# A minibinder against 5-carboxymethyl-2-hydroxymuconate Delta-isomerase

The starting design is a 65-residue minibinder that lays its first two helices against a bacterial enzyme, 5-carboxymethyl-2-hydroxymuconate Delta-isomerase. Nothing here is measured experimentally; all structures and binding effects are computational predictions.

Target sequence: MRQHHNWQGQGLDLPVGKAVCVGRNYLDHIRELSNEVPEEALLFIKPASSLCDMHKPFAIPVNLGACHNELEVAVLIEKPLRRAKPEAVEAAVWGYGLALDLTLRDVQSGLKAKGHPWERAKAFDGSCPVSGFVPKADIDNPQQLAFNLHVNGDLRQQGNTAMMMRSIEELLAEISRSFTLQPGDIVLTGTPKGVGPLTPGDTLTASLAEQYSLTTKVKADD

Starting binder sequence: SKLMEMLQEFVEMFEEVEAKGLTERERRIFLKLLQRLEDEARRDRGPEKAEELRIVAEMRKRITQ

Structure prediction before any mutation:
């Protein structure tokens, strides 16, 4: 994937950059995994090589234990943000989309037990299928966006950005204090409850704002 | 309404957490989320606005007790 596109598949003049991700930004997900509420944002990064087009079938590893869905609203950056205040964030946002924060859960558990970095569980090739983006002008309130994931026709995840512990503006400002957000970078804003394993052959339907939807398939990365 | 559904989900989540012992950090998080929902309720032009604001007022009272 060489550039971002809008939801209709038209290319944007924004190259694919990094994904900056937040863990534990929804209380129901924290409780689902029996985690504690963090004092600071729990940040990690997926490199540009992790990103792939969610509108197309995408591959998951099949011999590294369970690969879990984590559906998240994605924020596309169009102007640099460095040490930004929350009120400056909106001007740098191009728009909003969806991404899967694919997680090798068994690998992650082993890395956590050893105090090791999580990149093998979170940042492997194809670990961030990302949708096309909706221009910010077409989103009335980005802090009240409904989104959901169906797997084989069954509702798997249902969320709303109104339930984010850190708002989009707060999260991007906090990220920008440690990591410059460049044009073409995306921010994954956290996942609600309902994470669970994907299987090759699964059909996924993801929806944003009850208006933008996509259907895709999971395949094996043999 | 979508906002009414979100308020009902908020109430259910609060009650589950409250039953297990609400921490001060969790209380601040719930107040922050409730304020966001209140702001949306004040913008609501539909017939459920008064009920939305009533639920918000009741929940603010419960969270701050």
């Amino acid at each position: 994937m060489r550039q971002h596109h809008n939801w209709q598949g038209q290319g944007l003049d924004l190259p694919v950059g990094k994904a900056v991700c937040v863990g534990r930004n929804y209380l129901d997900h924290i409780r689902e995994l029996s985690n504690e509420v963090p004092e600071e944002a729990l940040l990690f990064i997926k490199p540009a090589s992790s990103l792939c087009d969610m509108h197309k079938p995408f591959a998951i590893p099949v011999n590294l234990g369970a690969c879990h869905n984590e559906l998240e609203v994605a924020v596309l950056i169009e102007k640099p943000l460095r040490r930004a205040k929350p009120e400056a964030v909106e001007a740098a946002v191009w728009g909003y989309g969806l991404a899967l924060d694919l997680t090798l859960r068994d690998v992650q558990s082993g890395l956590k037990a050893k105090g090791h970095p999580w990149e093998r569980a979170k940042a492997f090739d194809g670990s961030c299928p990302v949708s096309g983006f909706v221009p910010k002008a077409d989103i009335d309130n980005p802090q009240q966006l409904a989104f959901n994931l169906h797997v084989n026709g069954d509702l798997r995840q249902q969320g709303n950005t109104a339930m984010m512990m850190r708002s989009i503006e707060e999260l991007l400002a906090e990220i920008s204090r440690s990591f410059t957000l460049q044009p073409g970078d995306i921010v994954l804003t956290g996942t609600p409850k309902g994470v669970g394993p994907l299987t090759p052959g699964d059909t996924l339907t993801a929806s944003l704002a009850e208006q933008y939807s996509l259907t895709t398939k999971v395949k094996a990365d043999d | 309404s979508k906002l009414m559904e979100m308020l009902q989900e908020f109430v259910e989540m609060f009650e589950e957490v409250e039953a297990k012992g609400l921490t001060e950090r969790e209380r601040r998080i719930f107040l922050k989320l409730l304020q966001r929902l209140e702001d949306e309720a004040r913008r609501d032009r539909g017939p459920e606005k008064a009920e939305e604001l009533r639920i918000v007022a009741e929940m603010r009272k419960r969270i701050t007790q």

The binder's first helix runs from target Glu210 past Asn160 and Met163 to the target helix bearing Leu27, Asp28 and Arg31. Its second helix also meets target Leu27 and follows the target's 162–165 segment toward Gln143 and Gln144. Each design below modifies the running best, initially this sequence.

## Charged side chains on the two helices

Is K32M with R36H predicted to be good or bad for binding? Binder Lys32 forms a salt bridge with target Glu170 and a hydrogen bond to the Met165 backbone. Binder Arg36 rests against target Gln143 and Ala162 and hydrogen-bonds to the backbone of Ala162 and Met164.

Bad, by a wide computed margin. The binder can no longer be placed reliably on the target. Losing the backbone hydrogen bonds may be responsible, but this design cannot separate the two replacements.

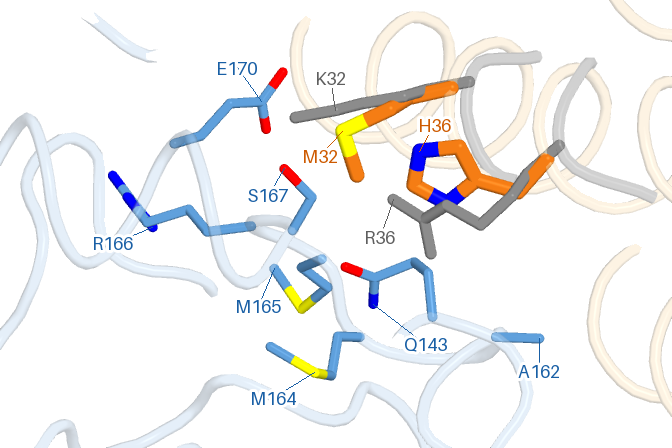
K32M and R36H near target Ala162, Met165 and Glu170, with old side chains gray, new ones orange and target residues blue. Dashes in these pictures mark polar contacts in a single prediction; the text goes by what most predictions agree on, which may be fewer bonds.

Does K2R reduce predicted binding? Binder Lys2, at the start of helix 1, makes a salt bridge with target Glu210.

No, binding holds in the model, and Lys2 stays. Arginine only grazes target Gln144 and Glu210, which suggests that the salt bridge contributes little.

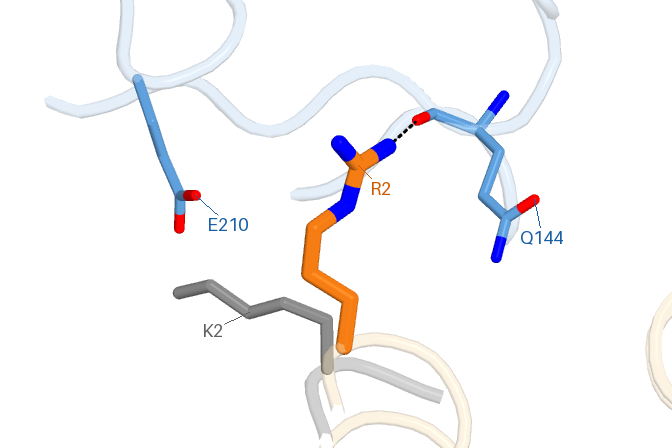
K2R beside target Gln144 and Glu210.

Briefly, what does R36M do to modelled binding? It removes the helix 2 arginine that bonds to the backbone of target Ala162 and Met164.

It impairs it severely, leaving no dependable bound arrangement. Methionine is long, but its side chain cannot donate hydrogen bonds, so polar contacts probably matter here.

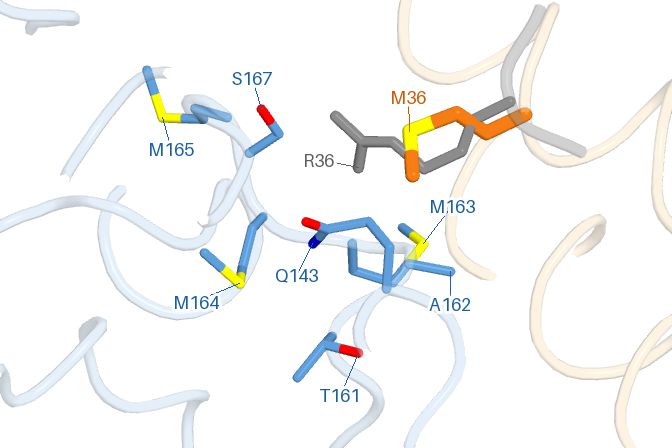
R36M beside target Gln143, Ala162 and Met164.

Is the R25Y variant expected to bind more tightly than the running best? Binder Arg25, early in helix 2, hydrogen-bonds to the backbone of target Val37 and pairs with Glu39.

Yes, it is predicted to bind far more tightly, and R25Y is carried forward. The tyrosine lies against target Val37 and Pro38, while binder Met13, Glu26 and Ile29 all gain contact with target Ile30. The benefit may come from this wider settling as much as from the ring itself.

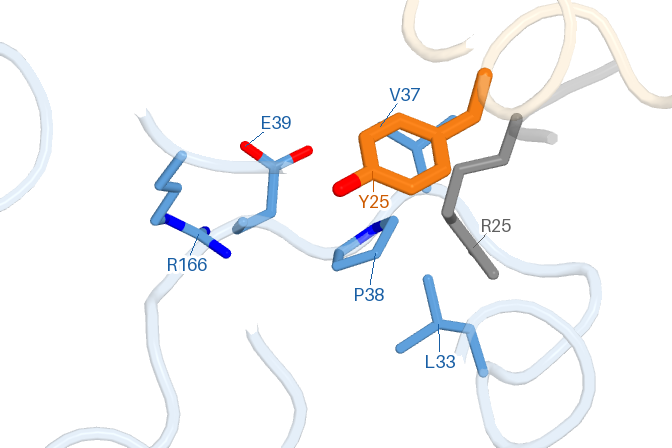
R25Y beside target Val37, Pro38 and Glu39.

## Around target Leu27, Ala162 and Met163

Before M13I goes on an order sheet, is it expected to hurt binding? Binder Met13, in helix 1, touches target Leu27, Asp28 and Ile30.

No, it is predicted to help, and it joins the running best. Isoleucine keeps the contacts with target Leu27 and Asp28. Binder Phe10 now reaches target Leu27, binder Met6 reaches target Met163, and binder Lys2 bonds to target Gln158. A shorter, less flexible side chain may let the helix sit closer.

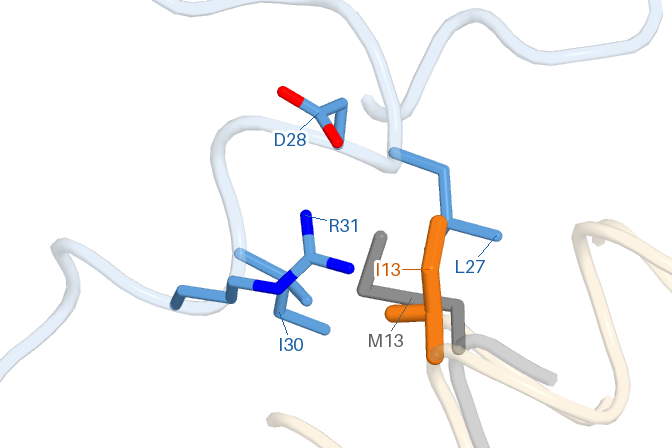
M13I beside target Leu27, Asp28 and Ile30.

True or false: with L33K, predicted binding falls below that of the running best? Binder Leu33, midway along helix 2, sits against target Leu27 and Met163.

True, it falls far below, and leucine stays. Lysine still touches target Met163 and bonds to the Ala162 backbone, but leaves Leu27, and binder Lys32 and Arg36 each lose a contact. A hydrogen bond probably cannot repay the cost of burying a charge among nonpolar side chains.

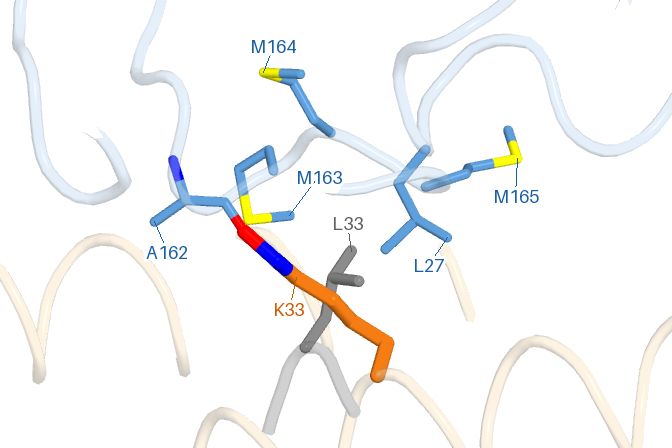
L33K beside target Leu27, Ala162 and Met163.

Is R36S good or bad for computed binding? In the running best, binder Arg36 touches target Gln143 and Gln144 and still bonds to the backbone of Ala162 and Met164.

Very bad, according to the prediction, so it is dropped. Serine makes no lasting contact with the target. Although polar, it seems too short to span the gap.

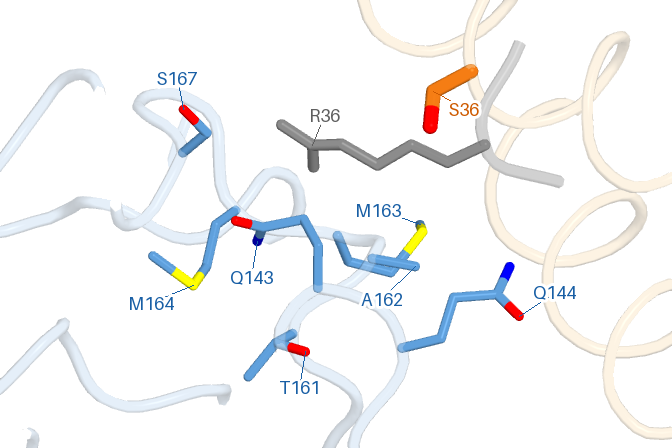
R36S beside target Gln143, Gln144, Ala162 and Met164.

Does L33I with E40M reduce predicted binding? Binder Leu33 contacts target Leu27 and Met163, while binder Glu40, farther along helix 2, only brushes target Gln144.

No, the pair increases it, and both replacements are kept. Binder Ile33 holds the same partners, binder Met40 lies against target Gln144, and binder Leu37 gains contact with target Met163. Better nonpolar packing is a plausible reason, though neither replacement can be credited alone.

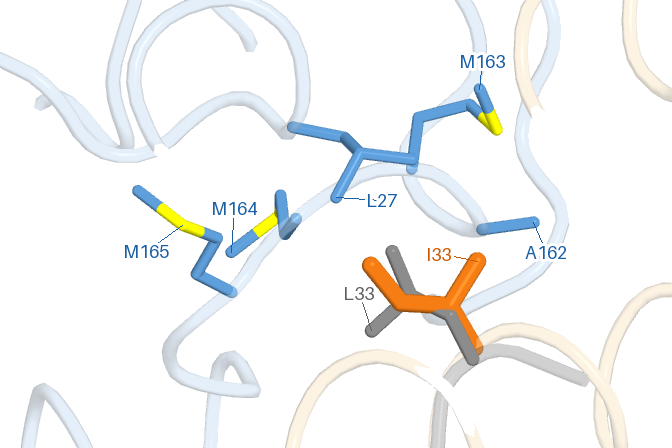
L33I beside target Leu27, Met163 and Met165.

## The polar surroundings and the target Ile30 edge

In brief, how does R36E affect modelled binding? It reverses the charge of binder Arg36, which touches target Gln143 and bonds to the backbone of Ala162 and Met164.

It has no appreciable effect, and arginine stays. Glutamate still lies against target Gln143 and Ala162 and makes a hydrogen bond to Gln144. Set beside methionine and serine, this suggests that reach combined with hydrogen bonding matters more than charge, although the improved running best may also be more forgiving.

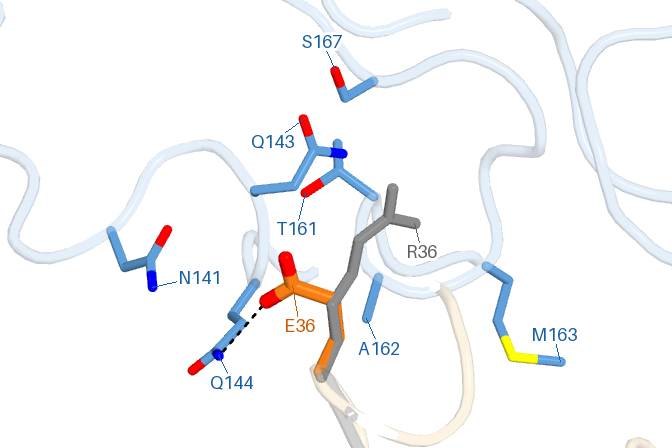
R36E beside target Gln143, Gln144 and Ala162.

Is the K32I variant computed to bind more tightly than the running best? Binder Lys32 pairs with target Glu170 and bonds to the Met165 backbone.

No, predicted binding is essentially unchanged, and lysine stays. Isoleucine finds no stable partner, so the lysine's contacts appear dispensable. This fits position 36 being the main problem in the K32M and R36H design.

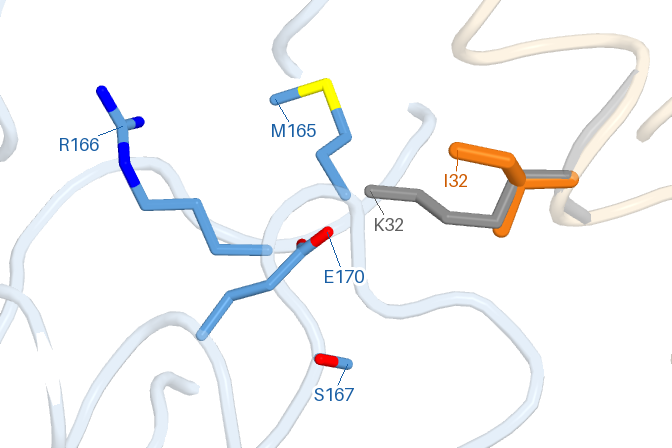
K32I beside target Met165 and Glu170.

Would ordering E26K mean accepting weaker predicted binding? Binder Glu26, in helix 2, leans on target Ile30.

No, it is essentially neutral in the model and is not kept. Lysine touches target Ile30 and Leu33, bonds to the backbone of both, and also bonds to Asn35. These gains may be offset elsewhere, as binder Lys2 loses its salt bridge and binder Tyr25 leaves target Leu33.

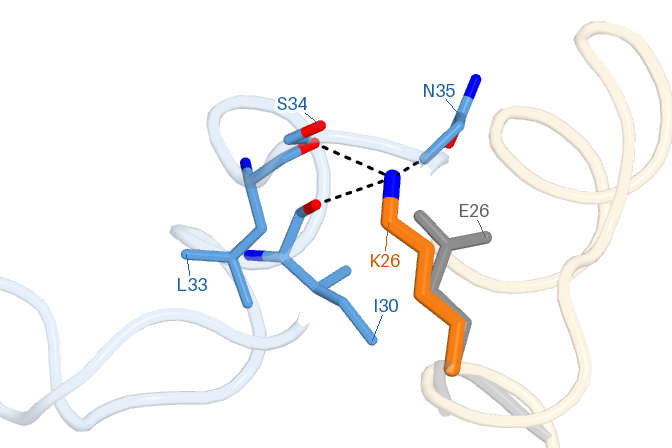
E26K beside target Ile30, Leu33 and Asn35.

True or false: with Y25R, the binder is predicted to bind less well than the running best? Binder Tyr25 now rests on target Leu33 and Pro38.

False; it is predicted to bind about as well, though tyrosine stays. Arginine touches target Leu33 and forms salt bridges with Glu36 and Glu39, but sits near the like charge of target Arg166. The contacts do not fully explain why tyrosine's large earlier advantage disappears. Its value may depend on the rest of the binder.

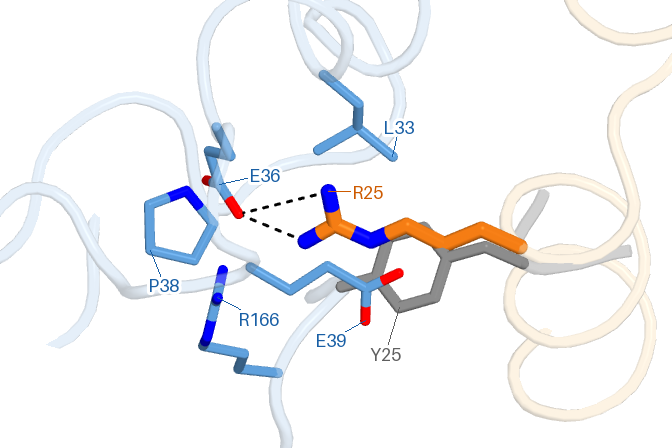
Y25R beside target Leu33, Glu36, Glu39 and Arg166.

Is E5H good or bad for predicted binding? Binder Glu5, in helix 1, hydrogen-bonds to Gln158 on a target strand.

Neither, and the running best stands. Histidine makes no persistent contact, so the lost bond is probably worth little, as is common where water competes for polar groups.

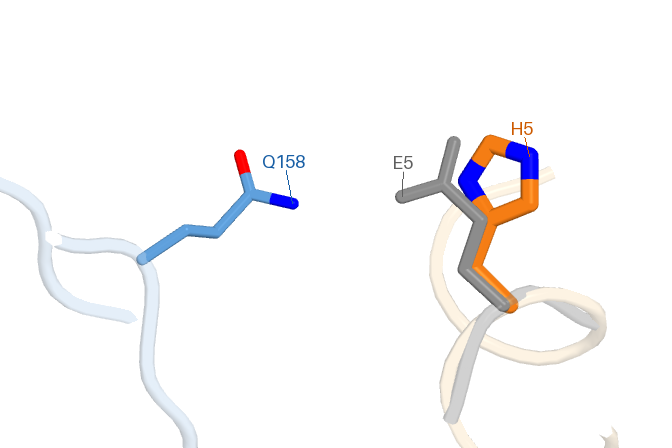
E5H beside target Gln158.

Does E26M reduce computed binding? The binder glutamate it replaces touches target Ile30.

No, predicted binding holds, and glutamate stays. Methionine reaches both Ile30 and Leu33 on the target, while binder Lys2 loses its salt bridge. Extra nonpolar contact at this edge seems to bring no net gain.

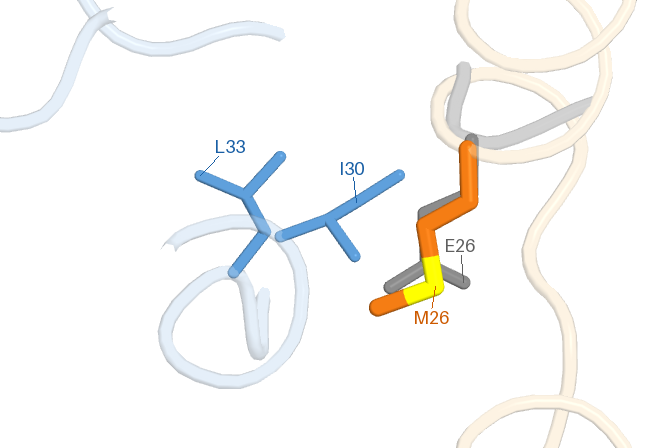
E26M beside target Ile30 and Leu33.

In short, what does E26M with D39E do to predicted binding? Binder Glu26 touches target Ile30, and binder Asp39, in helix 2, just skims target Gln144.

Essentially nothing, and neither is kept. Methionine again covers target Ile30 and Leu33, and the longer binder Glu39 hydrogen-bonds to target Gln144. That bond may do little more than replace bonds to water.

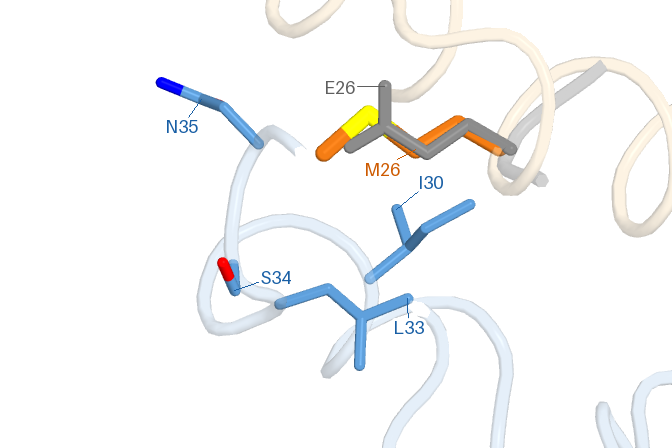
E26M beside target Ile30, Leu33, Ser34 and Asn35.

## Binder position 33 and the target helix it faces

Is the variant with E16R and I33M expected to bind more tightly than the running best? Binder Glu16, in helix 1, forms a salt bridge with target Arg31, and binder Ile33 contacts target Leu27 and Met163.

No, predicted binding is weaker, and both are dropped. Binder Arg16 puts a positive charge beside target Arg31. Binder Met33 keeps the isoleucine's partners, but binder Leu37 loses target Met163. Repulsion, a poorer fit of the longer methionine, or both could be responsible.

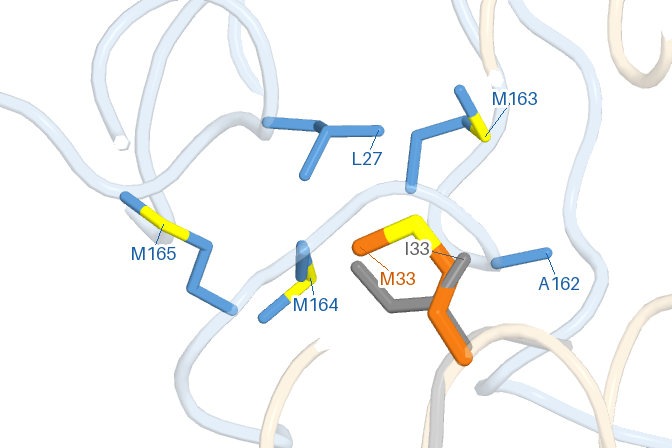
I33M beside target Leu27 and Met163.

Before I33V is ordered, does the model say it hurts binding? It trims a carbon from binder Ile33, which lies against target Leu27 and Met163.

No, it is predicted to be essentially neutral, and isoleucine stays. Valine reaches both target residues, so a smaller branched, nonpolar side chain appears sufficient.

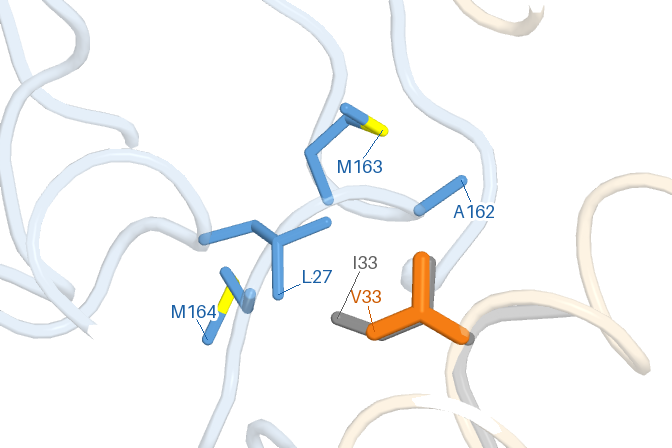
I33V beside target Leu27 and Met163.

True or false: with R28A and I33E, computed binding no longer matches that of the running best? Binder Arg28, in helix 2, has no regular target partner, whereas binder Ile33 meets target Leu27 and Met163.

True, predicted binding is far weaker, and neither is kept. No trustworthy placement of the binder emerges. A charge in the nonpolar patch is the likelier cause, as with L33K, but an effect of R28A cannot be excluded.

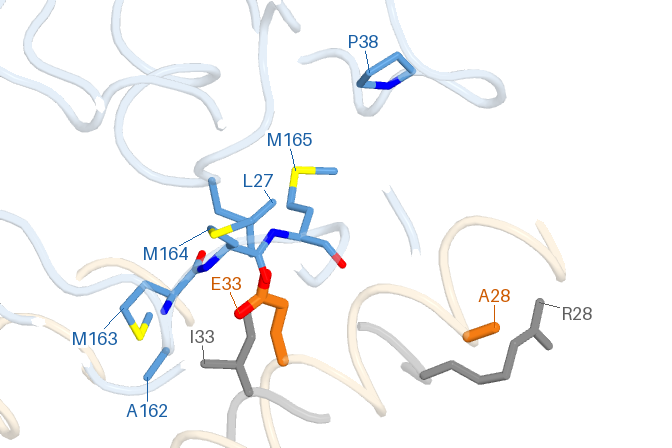
R28A and I33E with target Leu27, Pro38 and Met163.

## The whole interface

The best design overall carries M13I, R25Y, L33I and E40M, and its predicted binding is far better than that of the start.

Its sequence: SKLMEMLQEFVEIFEEVEAKGLTEYERRIFLKILQRLEDMARRDRGPEKAEELRIVAEMRKRITQ

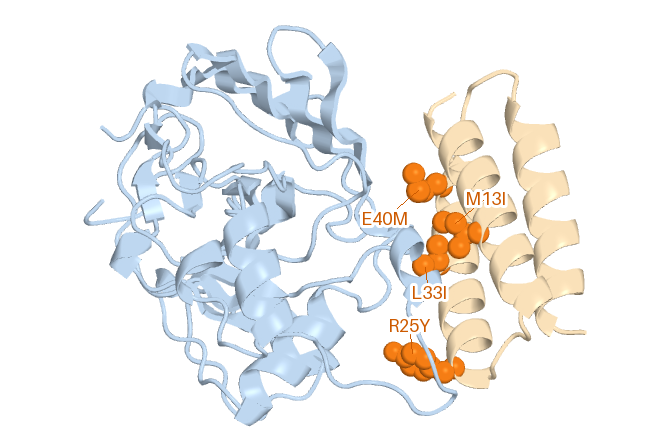
The final complex, with the target pale blue, the binder pale orange and the side chains that differ from the start as orange spheres.

The predictions favor a nonpolar center over target Leu27, Ile30, Met163 and Met165, supplied by binder Met6, Phe10, Ile13, Ile29, Phe30, Ile33 and Leu37. Of these, only positions 13 and 33 are varied here, and both suit compact, branched side chains. Isoleucine outperforms methionine at 13, and isoleucine and valine serve equally at 33. Methionine at binder position 40 is favored as part of a pair with Ile33.

Beside this center, binder position 36 appears to need a polar side chain long enough to reach target Gln143 and Ala162 and make hydrogen bonds: arginine or, in the final design, glutamate. Tyrosine suits binder position 25, although arginine matches it once the other replacements are present. Binder positions 2, 5, 26, 32 and 39 each tolerate a change without predicted gain.

The predictions argue against a charge of either sign at binder position 33 and against a short or nonpolar side chain at 36. Less certainly, they disfavor a positive charge at binder position 16, facing target Arg31.